Tuning a minibinder against a Cucurbita bHLH96-like transcription factor

The target is the transcription factor bHLH96-like from Cucurbita, possibly just one domain of it.

Target sequence: MASTDRSNSSNPNNVIDIEVSMAECHARIKIRCRKFPKQLRKIVSGLHSLRLTVLQLNVSTAHQIALYSFTLKVEEDCALCSEEEISRGVYQLLCRIQEEAFSV

Starting binder: MELELEKRQLTPHLVAYRTKEGEAIIIAYYSKKDGVERLNATVPNPQGHKFYFEVENDELKVEVQ

This is the structural model for those sequences.
Amino acid sequence: MASTDRSNSSNPNNVIDIEVSMAECHARIKIRCRKFPKQLRKIVSGLHSLRLTVLQLNVSTAHQIALYSFTLKVEEDCALCSEEEISRGVYQLLCRIQEEAFSV
Amino acid sequence: MELELEKRQLTPHLVAYRTKEGEAIIIAYYSKKDGVERLNATVPNPQGHKFYFEVENDELKVEVQ
């Protein structure tokens, strides 16, 4: 039950849907959102800053919708301790990335 | 420690990134067909490095730090 399901406040038509599951020192994250330029690179960079190391990724895009799936190692120095914390952190990351894309 | 990778195209859609010693560190797939893009990449042993992925001009770009 650890997901944030709300629209980006600066773009009400831009829905971000995130699912997170954790097992031991690993996390799986699924993200559905609009596709924006350089978004994959920025997501990966943000995950690394959160001390979540990418071990595997899958990306599928069609009709301006992007589906990201990540398998991540949760590093020992990661400050995020639950599925809800990870979901919230990733949601905030996506919001920042997409606000940057609209602001120019 | 810097990690230098050599890109080796295995098939039209499948690429490996290997060390100078020949170890494949990244196996990646990228295709775009009928307006649908698909990308899969696996980094089973990052060895303490950070890997970054980007699709530019319908081509997968990988950077290591």
């Amino acid at each position: 039950m650890a997901s944030t399901d709300r629209s980006n406040s600066s773009n009400p038509n831009n829905v971000i849907d995130i699912e997170v599951s954790m097992a031991e020192c690993h996390a799986r994250i699924k993200i559905r959102c609009r596709k924006f330029p350089k978004q994959l690179r920025k997501i990966v960079s943000g995950l690394h800053s959160l001390r979540l190391t990418v071990l595997q990724l899958n990306v599928s895009t069609a009709h301006q919708i992007a589906l990201y799936s990540f398998t991540l190692k949760v590093e020992e120095d990661c400050a995020l301790c639950s599925e809800e914390e990870i979901s919230r952190g990733v949601y905030q990351l996506l919001c920042r990335i997409q606000e940057e894309a609209f602001s120019v | 420690m810097e990690l230098e990778l050599e890109k080796r195209q295995l098939t039209p859609h499948l690429v490996a990134y290997r060390t100078k010693e020949g170890e494949a560190i990244i196996i990646a797939y990228y295709s775009k067909k009928d307006g649908v893009e698909r990308l899969n990449a696996t980094v089973p042993n990052p060895q303490g490095h950070k890997f970054y992925f980007e699709v530019e001009n319908d081509e997968l770009k990988v950077e290591v730090q």

All structures and outcomes here are computed predictions about the binding interface, not measurements.

What does A41V do, given that binder A41 shares a backbone hydrogen bond with target L57 and rests against it? The substitution is expected to help, and it becomes the running best. Valine keeps both contacts, though binder F53 leaves target L40. Its branched side chain suits a strand and may fit more snugly.

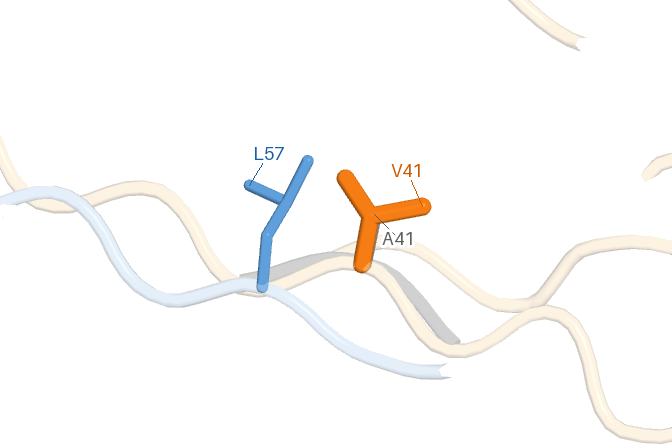
A41V beside target L57, with the old side chain gray, the new one orange and the target blue. Only one of the repeated predictions is pictured each time, with dashes for its possible hydrogen bonds; the text goes by what most predictions agree on, which may be fewer bonds.

What about R38T/N40V/F53E/Q65E? Binder R38 grazes target V59 and S60, N40 hydrogen-bonds to target N58, F53 lies against target L57, and Q65 has no lasting contact. The set is expected to hurt badly. The N58 hydrogen bond disappears, E53 sits against target L40, and binder L39 and Y52 lose some packing. A charge among hydrophobic residues is a plausible cause, but no substitution is isolated.

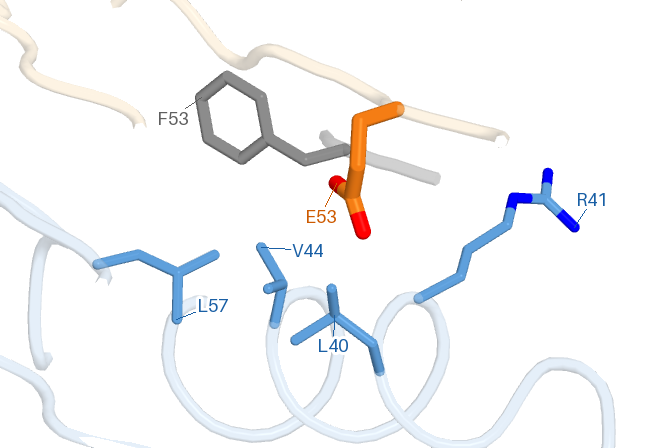
F53E with target L40, R41, V44 and L57.

How does F51L fare, when binder F51 only brushes target V44 and H48? It is expected to hurt a great deal. Leucine brushes the same pair, while binder L39 slips off target L57. The direct contacts explain little; perhaps the ring supports the binder's own fold.

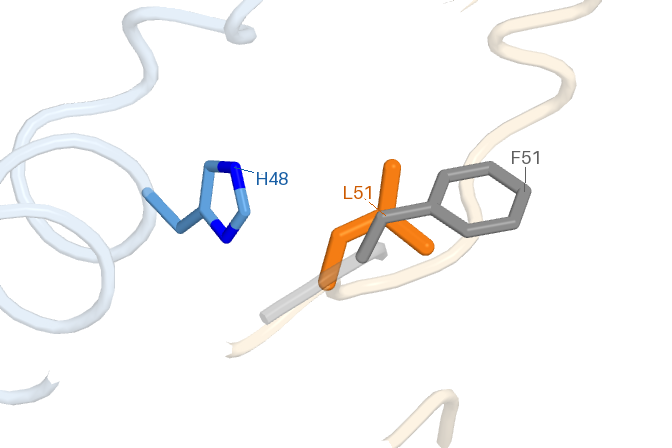
F51L near target H48.

What happens with E54Y, where binder E54 leans on target K38? This trial is expected to hurt. Tyrosine lies against target R41 instead, and its rigid ring may suit this basic patch less well than a flexible glutamate.

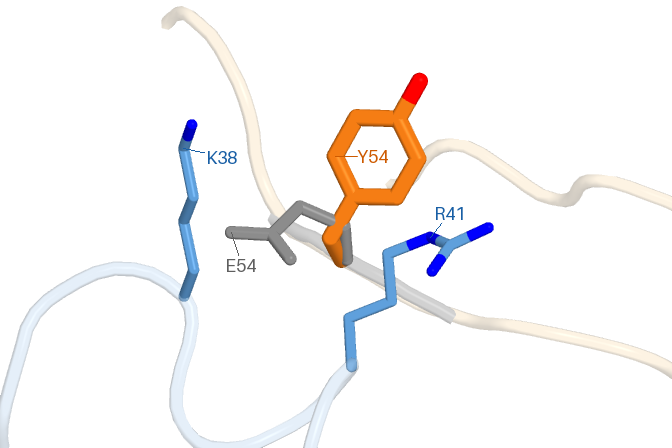
E54Y with target K38 and R41.

And E54M, which replaces the same glutamate beside target K38? It is expected to make little difference, so E54 stays. Methionine also moves to target R41, which suggests that tyrosine's shape mattered more than the lost charge.

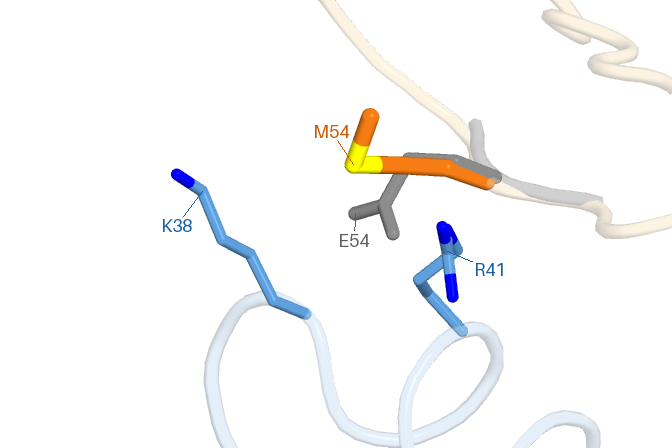
E54M with target K38 and R41.

What comes of V36A/V41I/F53R/E56L? Binder V41 and F53 both press on target L57, while V36 skims target T61 and A62, and E56 skims target K38. The combination is expected to hurt severely. The binder can no longer be placed reliably, leaving no contacts to read. Arginine may be unwelcome at a hydrophobic site, though any of the substitutions could contribute.

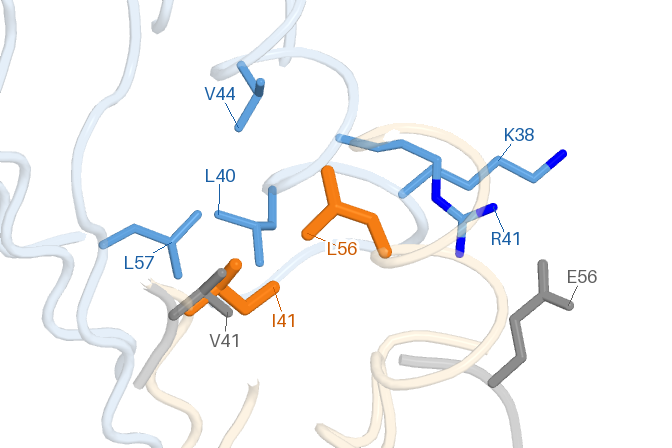
V41I and E56L with target K38, L40, R41, V44 and L57.

What does V41Y do to the binder position that pairs with target L57? It is expected to hurt greatly, and no dependable bound arrangement emerges. Tyrosine probably demands more room than this site comfortably offers.

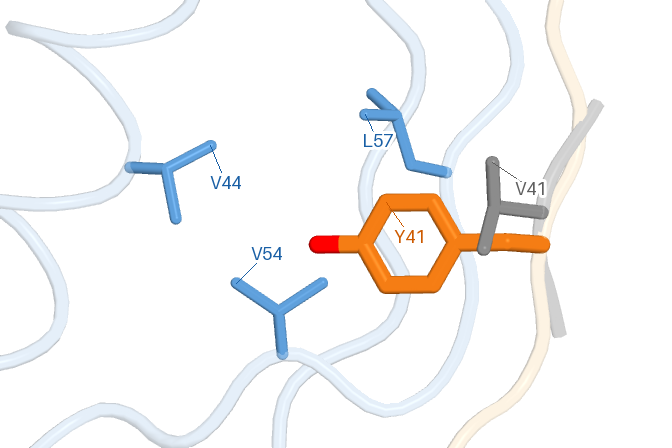
V41Y with target V44, V54 and L57.

How about V41W, replacing that same valine against target L57? This too is expected to hurt greatly. Tryptophan retains the backbone bond and packing, and binder V36 reaches target A62, but binder L39 loses target L57. The large ring seems to fit only by disturbing its neighbours.

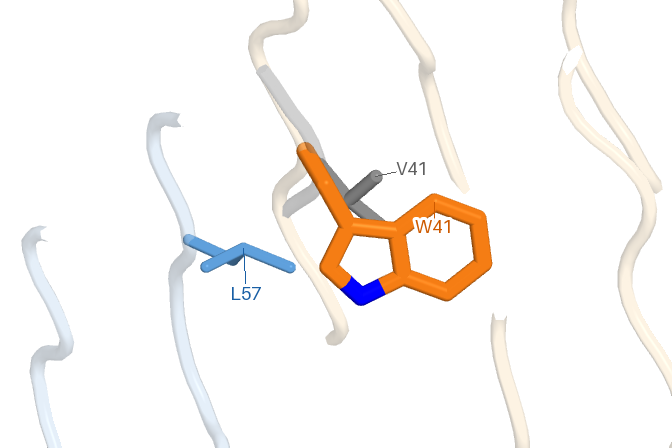
V41W beside target L57.

What follows from F53L, which replaces the binder ring resting on target L57? It is expected to hurt. Leucine instead meets target L40 and forms a backbone bond with target R41. Binder F51 gains packing with target V44, H48 and V54, while binder Y52 loses H48. The new contacts apparently do not make up for those surrendered.

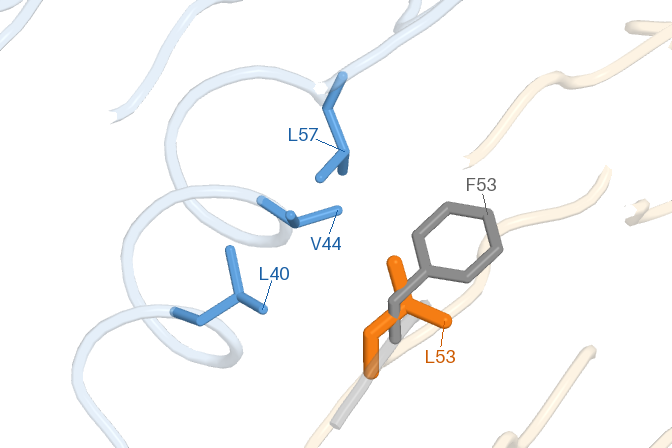
F53L with target L40, V44 and L57.

What is the effect of E37K, where binder E37 has a salt bridge to target K35 and a backbone bond to target T61? The reversal is expected to hurt. The backbone bond survives, but lysine puts a positive charge near K35, and binder L39 comes off target L57. Repulsion is a likely contributor.

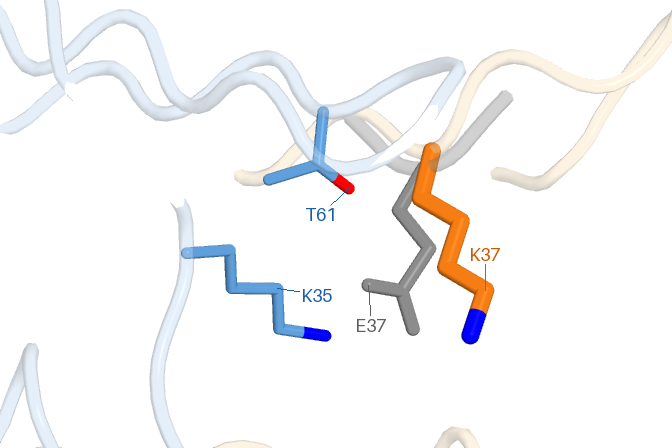
E37K with target K35 and T61.

How does V43Y turn out, given that binder V43 meets target L55 through both backbone bonding and packing? It is expected to hurt substantially. Tyrosine keeps both contacts and adds target V54, so the contacts do not explain the loss. Its bulk may strain the paired strands.

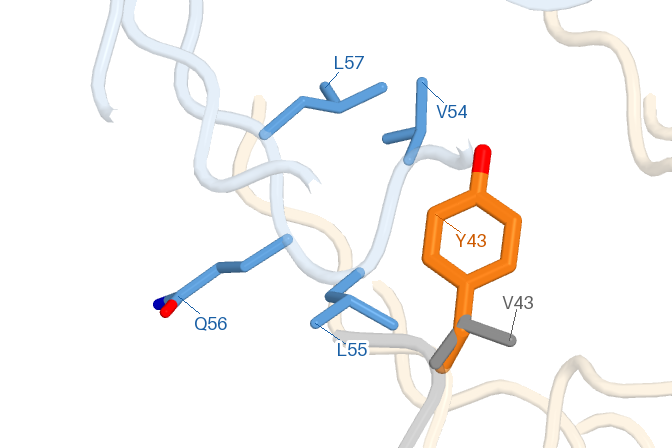
V43Y with target V54, L55, Q56 and L57.

What if E37P replaces the binder glutamate linked to target K35 and T61? Proline is expected to help, and it joins V41 in the running best. The T61 backbone bond remains, although the salt bridge goes and binder L39 stops packing against target V59. Proline may steady the local backbone. The salt bridge thus looks dispensable, pointing to repulsion as lysine's problem.

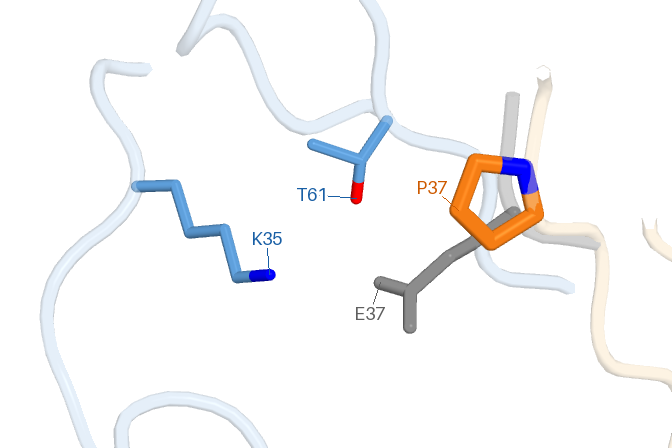
E37P with target K35 and T61.

Does T42E matter, when binder T42 has only glancing contact with target L55 and Q56? It is expected to leave things about the same, and T42 is retained. Glutamate settles against Q56, but that added contact seems to be worth little.

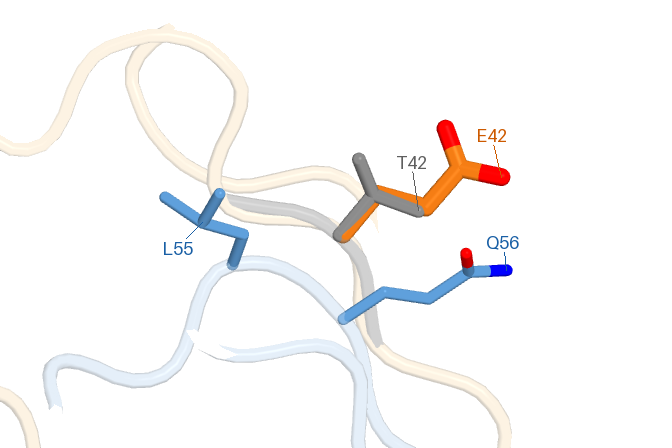
T42E with target L55 and Q56.

Where does V36F/N40A/F53S/E63K lead? Binder V36 grazes target T61, N40 hydrogen-bonds to target N58, F53 rests on target L57, and E63 forms a salt bridge with target R41. Together they are expected to hurt badly, and the binder's placement becomes uncertain. Removing a hydrophobic ring and a hydrogen-bonding group while reversing a charge could all be costly, but their shares cannot be separated.

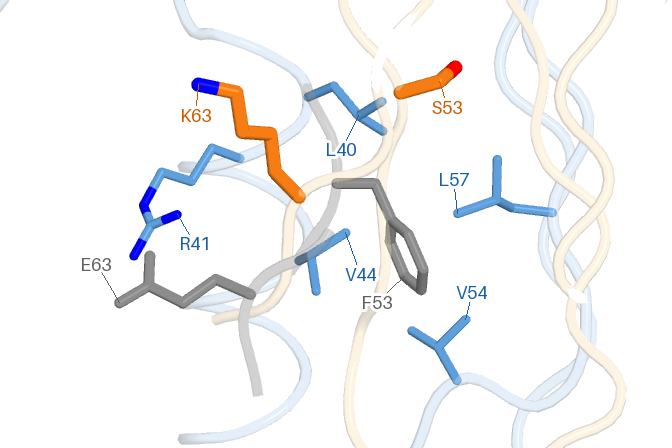
F53S and E63K, overlaid on the earlier design's pose, with target L40, R41, V44, V54 and L57.

What about E4K/I25T/P37E/P44L? Of these binder residues, only P37 holds a steady contact, its backbone bond with target T61. The set is expected to help, and it becomes the running best. The restored E37 keeps that bond and regains the salt bridge to target K35, while binder F53 picks up target V44. No single substitution can be credited. Since proline previously outdid glutamate, the other three may contribute indirectly through the binder's shape.

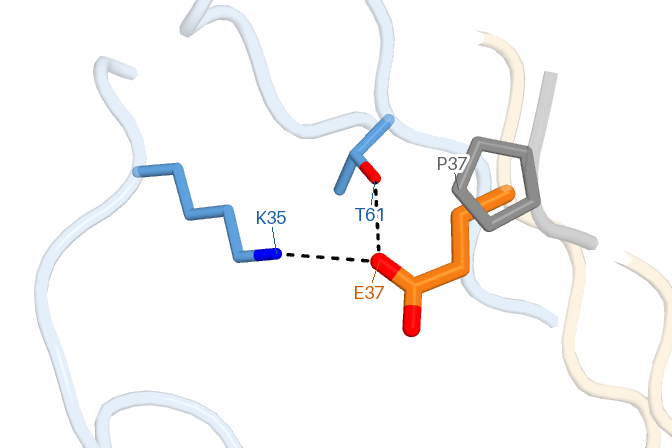
P37E with target K35 and T61.

What does F51V do, now that the backbone of binder F51 hydrogen-bonds to target H48? Valine is expected to hurt. It merely brushes target V44 and H48, the hydrogen bond is gone, and binder E56 loses its salt bridge to target K38. As with leucine, removing the ring may shift this binder strand.

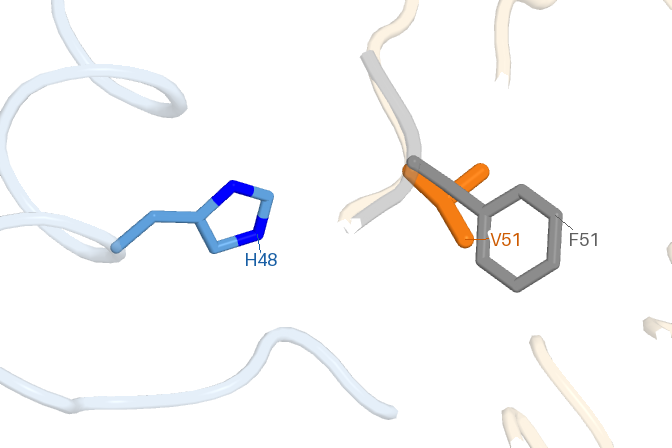
F51V near target H48.

And F51Q, at the same binder position bonded to target H48? It is expected to hurt considerably. Glutamine lies against target V54 and hydrogen-bonds to its backbone, but the H48 bond is lost, as is binder Y52's packing on H48. A new polar contact apparently cannot replace whatever support phenylalanine provides.

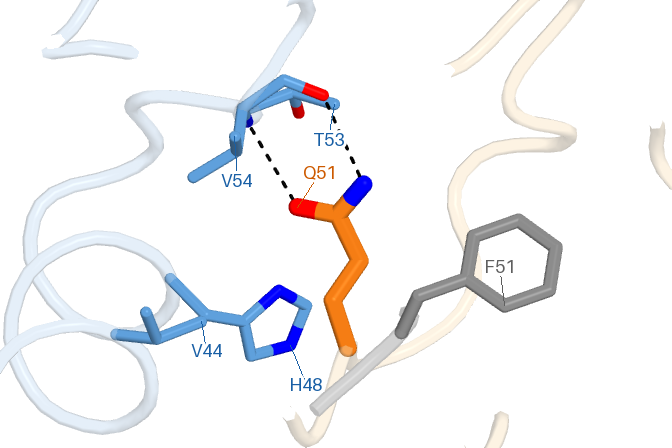
F51Q with target V44, H48, T53 and V54.

The best design overall carries E4K/I25T/A41V/P44L, with position 37 back at its original glutamate. It is predicted to be far better than the start, and its interface is modelled with confidence.

Final binder: MELKLEKRQLTPHLVAYRTKEGEATIIAYYSKKDGVERLNVTVLNPQGHKFYFEVENDELKVEVQ

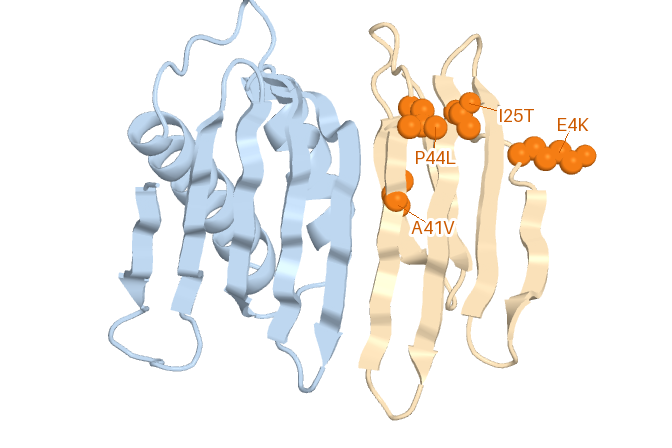
The final complex, with the target pale blue, the binder pale orange and side chains that differ from the start as orange spheres.

Against this target, the predictions favor a binder that pairs strand to strand, with binder E37, L39, V41 and V43 making backbone bonds to target T61, V59, L57 and L55. Compact hydrophobic side chains suit positions 41 and 43, where the large aromatics tried are strongly disfavored. Alongside them, binder N40 hydrogen-bonds to target N58, although its contribution is never isolated.

On the next binder strand, the predictions favor rings. F53 covers target V44 and L57, Y52 lies along the target helix at R41, S45 and H48, and F51 outperforms every replacement tried despite its sparse contacts. Smaller or polar side chains at 51 and 53 look best avoided.

Around this core, binder E37, E54, E56 and E63 meet the target's basic K35, K38 and R41. Not every salt bridge appears necessary, since proline works at 37 and methionine is tolerated at 54. The predictions favor acidic or well-fitting neutral residues here, and argue against tyrosine at 54 or a positive charge facing target K35.